# Refining a two-helix minibinder against a DUF982 protein

The target was a DUF982 domain-containing protein from Agaricicola taiwanensis.

Target sequence: MDTKPFRDVTLQTRQIGRYLVIADTVRALRFLTDEWPGEQTDERQAAELICREVLEGKEPPELARLALVHAAKASGVFIADDPRPRR

Starting binder, 63 residues: NFIEEVEKMFEEVQKILIEKLEYAFEEGGDEETEKKLFKILIKLIKYKKAFKKLVEKIKKKKK

A model of the two together, with the target as the first chain:
Amino acid sequence: MDTKPFRDVTLQTRQIGRYLVIADTVRALRFLTDEWPGEQTDERQAAELICREVLEGKEPPELARLALVHAAKASGVFIADDPRPRR
Amino acid sequence: NFIEEVEKMFEEVQKILIEKLEYAFEEGGDEETEKKLFKILIKLIKYKKAFKKLVEKIKKKKK
């Protein structure tokens, strides 16, 4: 099983103090489809499409990361700093 | 020939859009511009998929 890993993304949901770290396309897709706390937007649907394309090997994993980040911003799911102290 | 040129155009434009979006994300770019660029990227990906399906139909009909 190829999860198509990418540079991690730390999400802060609308519930203050609740954080999620997502670092592969399988986890991103599950979050977008089953765990999405924000509005059901075109951006969320677009991110789902991209994640599926990435898992099929048709698009690069970094595109899934970018789409996840964009959808989170559009729906009020904040992107927090990288939880690791490297920048 | 024409088909190959169109496919290369899709790939080149997609690469540029991805680079600009990653730059905007990391450098804290204008959020409104980021939304517009991402919408364009999504449309490009959808058009690329539709074009590939059209090419498949053309190849089947060429015989």
């Amino acid at each position: 099983m190829d999860t198509k890993p990418f540079r991690d993304v730390t999400l802060q949901t609308r519930q203050i103090g609740r954080y999620l770290v997502i670092a592969d396309t399988v986890r991103a897709l599950r979050f977008l489809t089953d765990e999405w706390p924000g509005e059901q937007t075109d951006e969320r649907q677009a991110a789902e499409l991209i994640c599926r394309e990435v898992l099929e090997g048709k698009e690069p994993p970094e595109l899934a990361r970018l789409a996840l980040v964009h959808a989170a911003k559009a729906s009020g799911v904040f992107i927090a700093d990288d939880p690791r102290p490297r920048r | 020939n024409f088909i190959e040129e169109v496919e290369k155009m899709f790939e080149e434009v997609q690469k540029i859009l991805i680079e600009k979006l990653e730059y905007a994300f990391e450098e804290g770019g204008d959020e409104e511009t980021e939304k517009k660029l991402f919408k364009i990227l999504i449309k490009l990906i959808k058009y690329k998929k539709a074009f590939k399906k059209l090419v498949e139909k053309i190849k089947k009909k060429k015989k």

All structures and binding effects described here came from computation, not experiment.

The binder lay with both helices against a mostly helical patch. Its first helix set I18, L21 and F25 against target L63, L66, V69 and K73. Its second set F38 against target A67 and H70, with L41, I42 and I45 covering L63, A46 and I50. Binder E34, K48 and K49 formed salt bridges with target K73, E59 and E53, respectively.

Each candidate was built from and compared with the reference, the best design so far.

## 1. E34H

Incorporating E34H in the second helix was predicted not to alter affinity. Glutamate's salt bridge to target K73 gave way to histidine packing against target H70, apparently an even trade.

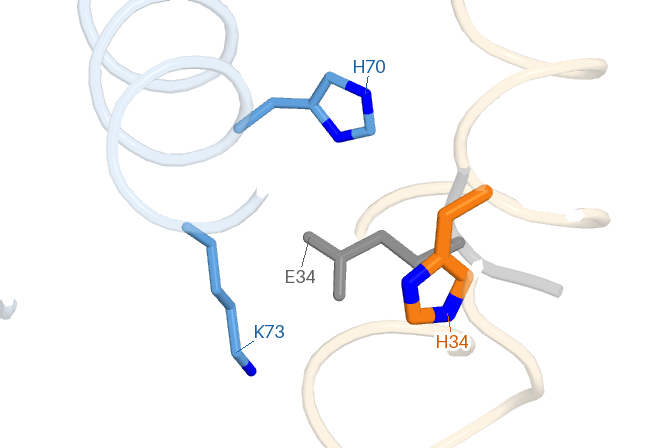
E34H beside target H70 and K73, with the old side chain gray, the new one orange and target residues blue. Only one of the repeated predictions is pictured each time, with dashes for its possible hydrogen bonds; the text goes by what most predictions agree on, which may be fewer bonds.

## 2. I18L and F25Y

Per the model, binding after I18L and F25Y moved neither up nor down. In the first helix, leucine kept target L63 but lost L66, while tyrosine preserved the aromatic contact with target V69 and K73.

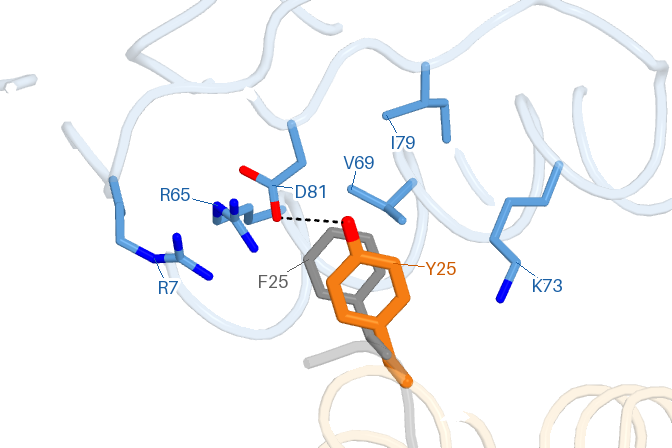
F25Y with nearby target residues, including V69 and K73.

## 3. E34Q and L41I

E34Q with L41I kept predicted affinity at the reference's baseline. Glutamine hydrogen-bonded to target K73 in place of the salt bridge, and isoleucine still met target L63. The charge at binder position 34 seemed dispensable.

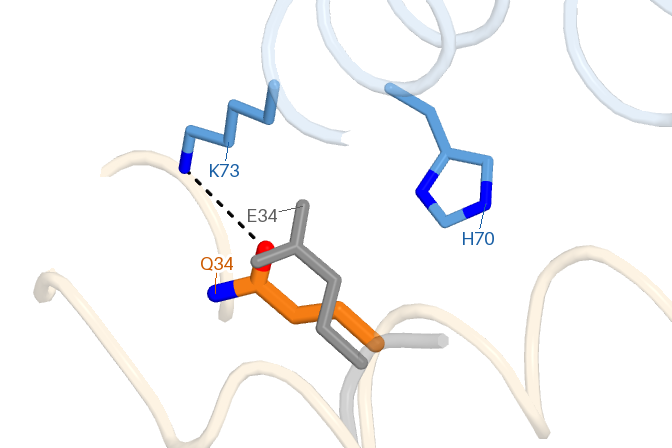
E34Q near target H70 and K73.

## 4. L21N and F25K

Scoring placed L21N with F25K level with the reference. Asparagine stayed against target L66 and added a hydrogen bond to H70. Lysine gave up the ring's packing and bridged to target D81, but sat near the like-charged K73. Gains and losses may have cancelled.

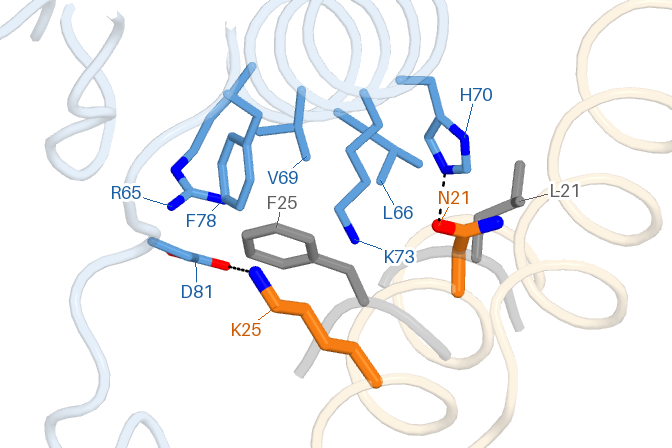
F25K and L21N among target residues including L66, H70, K73 and D81.

## 5. L21I and K49N

Incorporating L21I and K49N left expected affinity unchanged. Isoleucine covered target L66 as leucine had. In the second helix, asparagine exchanged lysine's packing and salt bridge with target E53 for a hydrogen bond, which seemed to suffice.

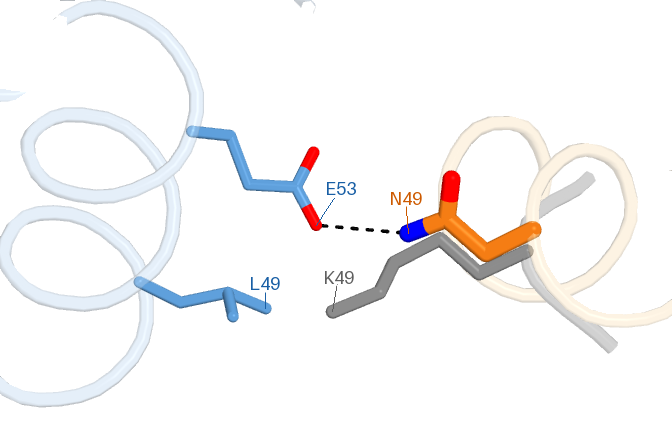
K49N beside target L49 and E53.

## 6. E26K and I45E

Modelled binding after E26K and I45E fell sharply, and no reliable bound arrangement emerged. Binder E26, in the first helix, had grazed target R7, which lysine could repel. Binder I45 had rested on target I50, a nonpolar surface ill suited to glutamate. Either replacement could have been responsible.

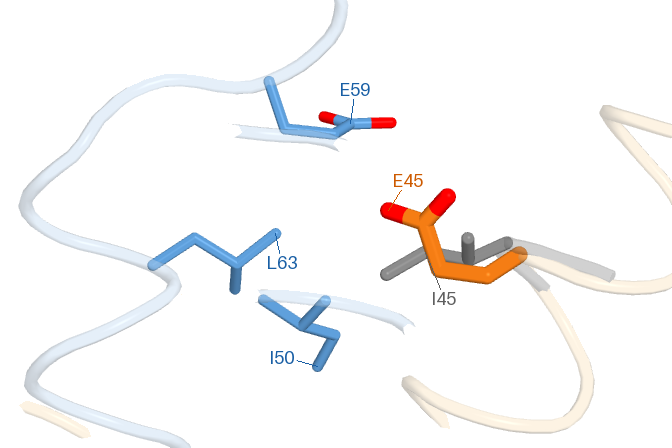
I45E laid onto the earlier design's pose, near target I50, E59 and L63.

## 7. F25W and K35T

Against the reference, F25W with K35T held predicted affinity steady. Tryptophan reached the same target V69 and K73 as phenylalanine, while the short threonine lost lysine's contact with target H70. The larger ring brought no evident net benefit.

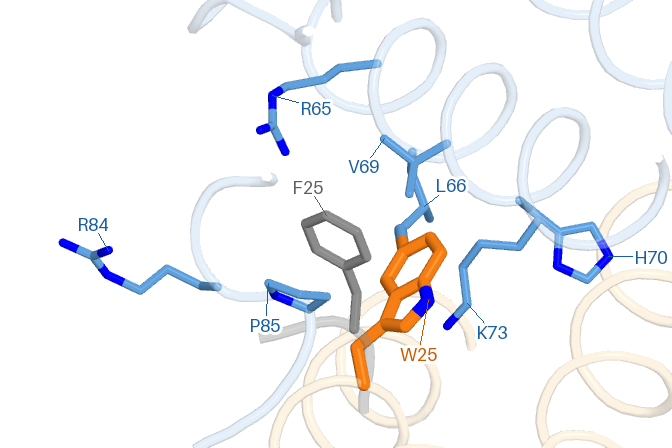
F25W with surrounding target residues, including V69, H70 and K73.

## 8. E22R and F38R

Scoring put E22R with F38R far below the reference, and the binder could not be placed with confidence. Binder E22 had only brushed target E62 and L66, whereas F38 had nestled against A67 and H70. Putting a charge in place of that ring was the likelier problem, though the pair could not be separated here.

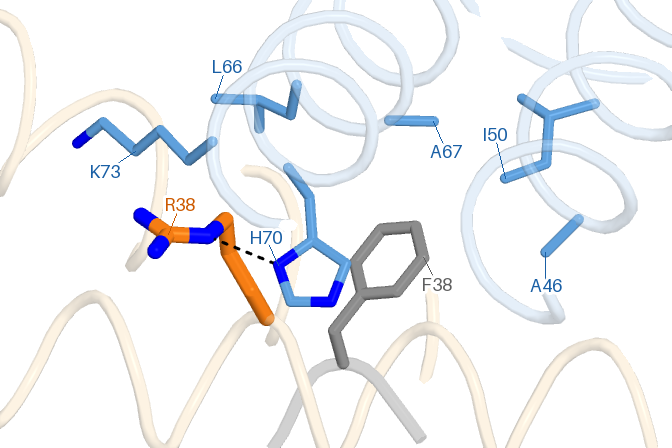
F38R with target residues including A46, I50, A67 and H70.

## 9. I18L and E22R

Incorporating I18L and E22R was predicted to leave affinity where it was. Leucine again kept only target L63, and arginine formed a salt bridge with target E62. That E22R was tolerated here pointed toward F38R as the previous candidate's trouble.

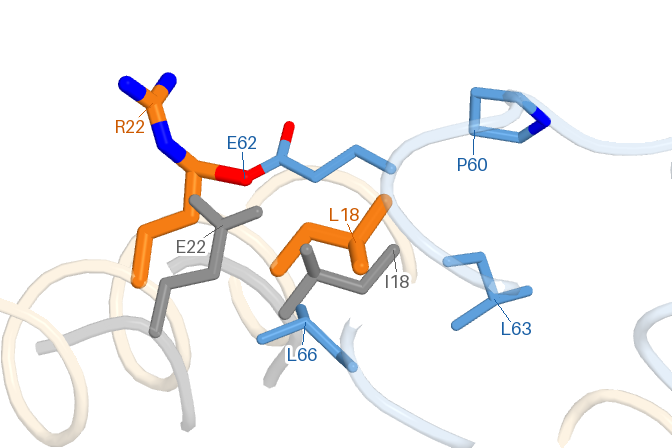
I18L and E22R near target P60, E62, L63 and L66.

## 10. K52R

Per the model, binding after K52R moved upward. This second-helix lysine had made no lasting contact. Arginine bridged to target E53 and lay against K58 despite their shared charge, while binder I45 gained contact with target E59. Arginine's reach and broad charged tip probably suited this edge of the site. The candidate became the reference.

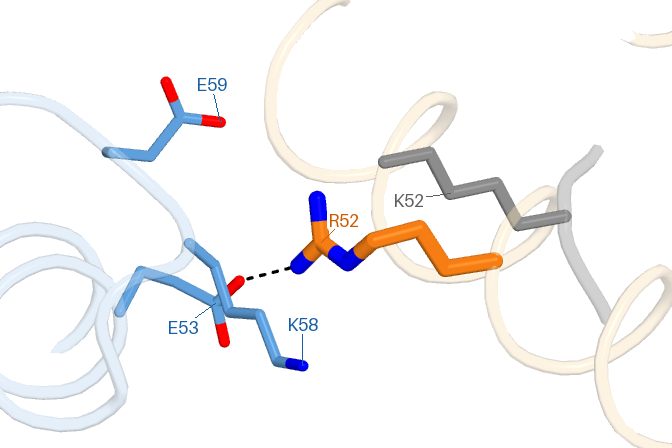
K52R beside target E53, K58 and E59.

## 11. R52A

With the new reference as baseline, R52A lowered predicted affinity. Alanine reached neither target E53 nor K58. Binder L41 also lost target L63, and binder I45 shifted from target E59 to I50. This supported a real contribution from R52, which stayed.

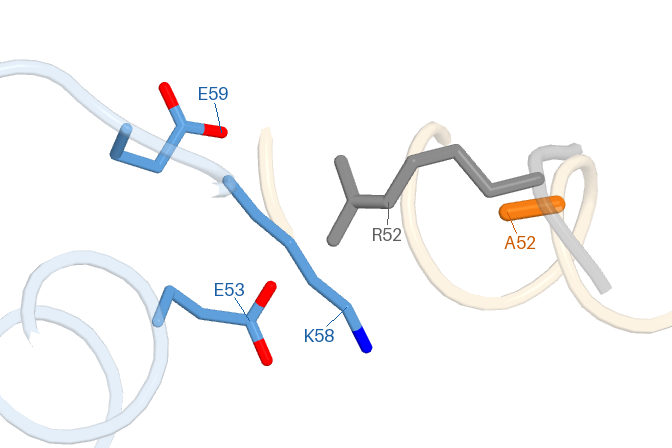
R52A near target E53, K58 and E59.

## 12. F25I and I45V

Scoring placed F25I with I45V above the reference. Isoleucine kept target V69 and traded K73 for the nonpolar L66. Valine kept target E59 but released L63. Binder E22 and E26 both gained salt bridges to target R7, and E22 packed against L66. The smaller side chains may have let the helices settle differently, though neither replacement could be credited alone. Both were carried forward.

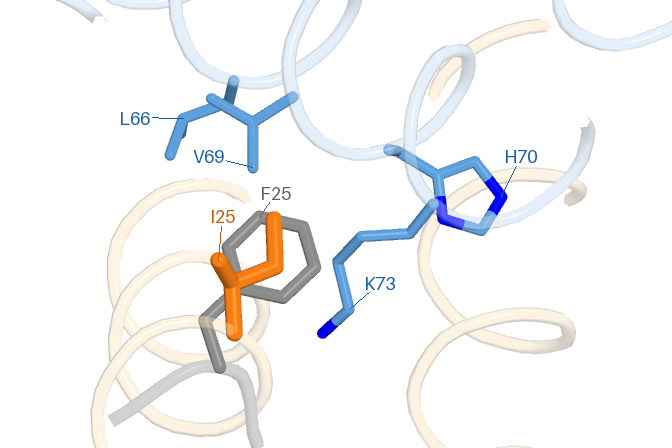
F25I beside target L66, V69, H70 and K73.

## 13. I18V and F38R

Incorporating I18V and F38R was predicted to reduce affinity greatly. Valine lost target L63. Binder F38 had by now spanned target A46, I50, A67 and H70, but arginine kept only H70 and approached the positive K73. Both bridges to target R7 vanished too. A second steep drop involving F38R suggested that this hollow needed a large nonpolar group, although I18V may have contributed.

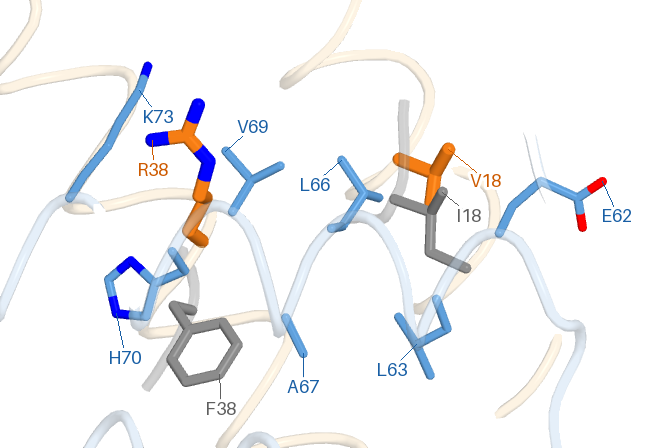
F38R and I18V with target residues including L63, A67, H70 and K73.

## 14. I42T and Y47I

Modelled binding after I42T and Y47I rose relative to the reference. In the second helix, threonine kept target A46 but lost I50, and position 47 made no stable target contact before or after. The contacts did not explain the gain. Both replacements entered the reference.

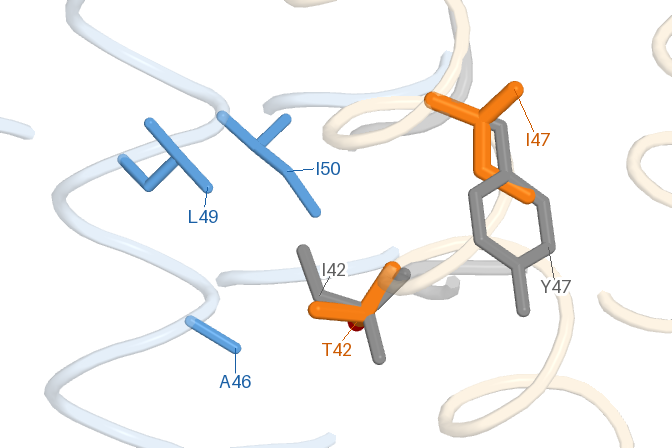
I42T and Y47I, shown with target A46, L49 and I50.

## 15. V6T and V55A

V6T with V55A kept expected affinity at baseline. Neither position, one in each helix, engaged the target with its old or new side chain, which fitted the neutral result.

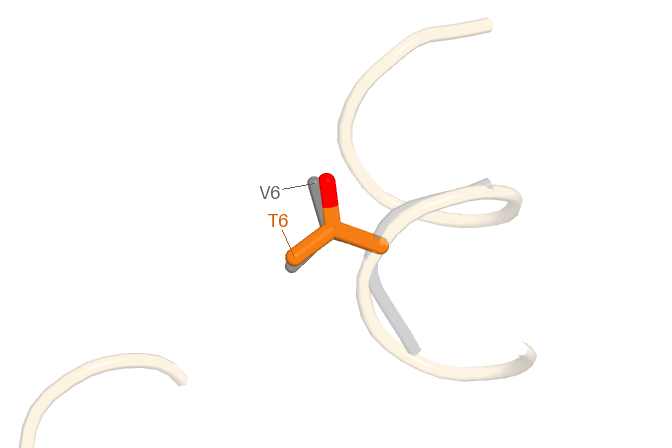
V6T, with no target residue close enough to be drawn.

## 16. I18W and K35H

Scoring put I18W with K35H below the reference. Tryptophan left target L63 for P60, E62 and L66. Histidine packed against and hydrogen-bonded to target E43, where lysine had merely skimmed H70. Binder E26 lost a salt bridge to target R65. The new contacts perhaps failed to repay those losses, and neither replacement was kept.

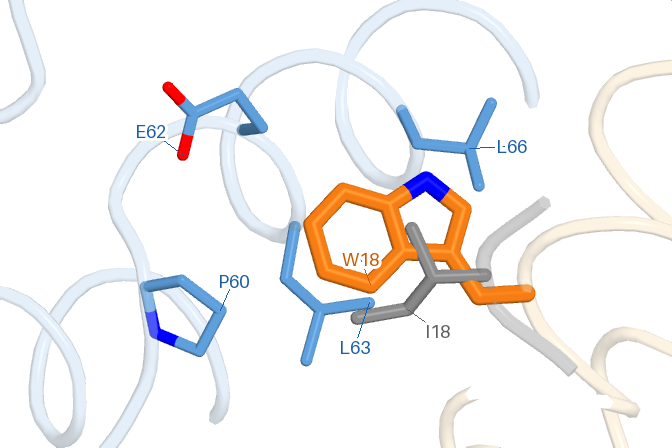
I18W among target P60, E62, L63 and L66.

## The resulting design

The best design was candidate 14, carrying F25I, I42T, I45V, Y47I and K52R. It was predicted to bind far better than the start, through a confidently modelled interface.

Final sequence: NFIEEVEKMFEEVQKILIEKLEYAIEEGGDEETEKKLFKILTKLVKIKKAFRKLVEKIKKKKK

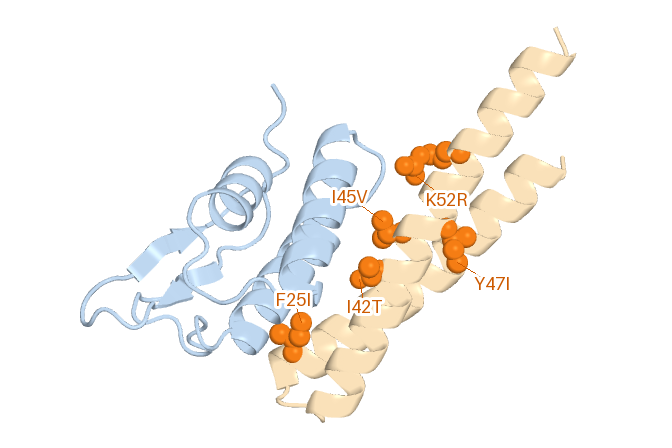
The final complex, with the target pale blue, the binder pale orange and side chains differing from the start as orange spheres.

## What this target wants from a binder

The predictions favored a nonpolar center. Binder F38 covered target E43, A46, I50, A67 and H70, while isoleucine or leucine at binder positions 18 and 41 met target L63. Binder L21 and I25 covered target L66, with I25 also reaching V69, though both positions tolerated polar alternatives. Compact I25, T42 and V45 belonged to favored pairs of replacements, so their individual worth remained uncertain.

Around the rim, the predictions favored complementary charge. Arginine at binder position 52, facing target E53, was the only gain traced to a single replacement, and it outperformed lysine and alanine. Binder K49 also met E53, K48 and Q14 met target E59, and E26 met target R7 and R65. Positions 34 and 49 accepted neutral polar side chains.

The predictions argued most consistently against arginine at binder position 38 and directly against alanine at 52. Valine or tryptophan at 18, lysine at 26, histidine at 35 and glutamate at 45 also warranted caution, although each appeared only alongside another replacement.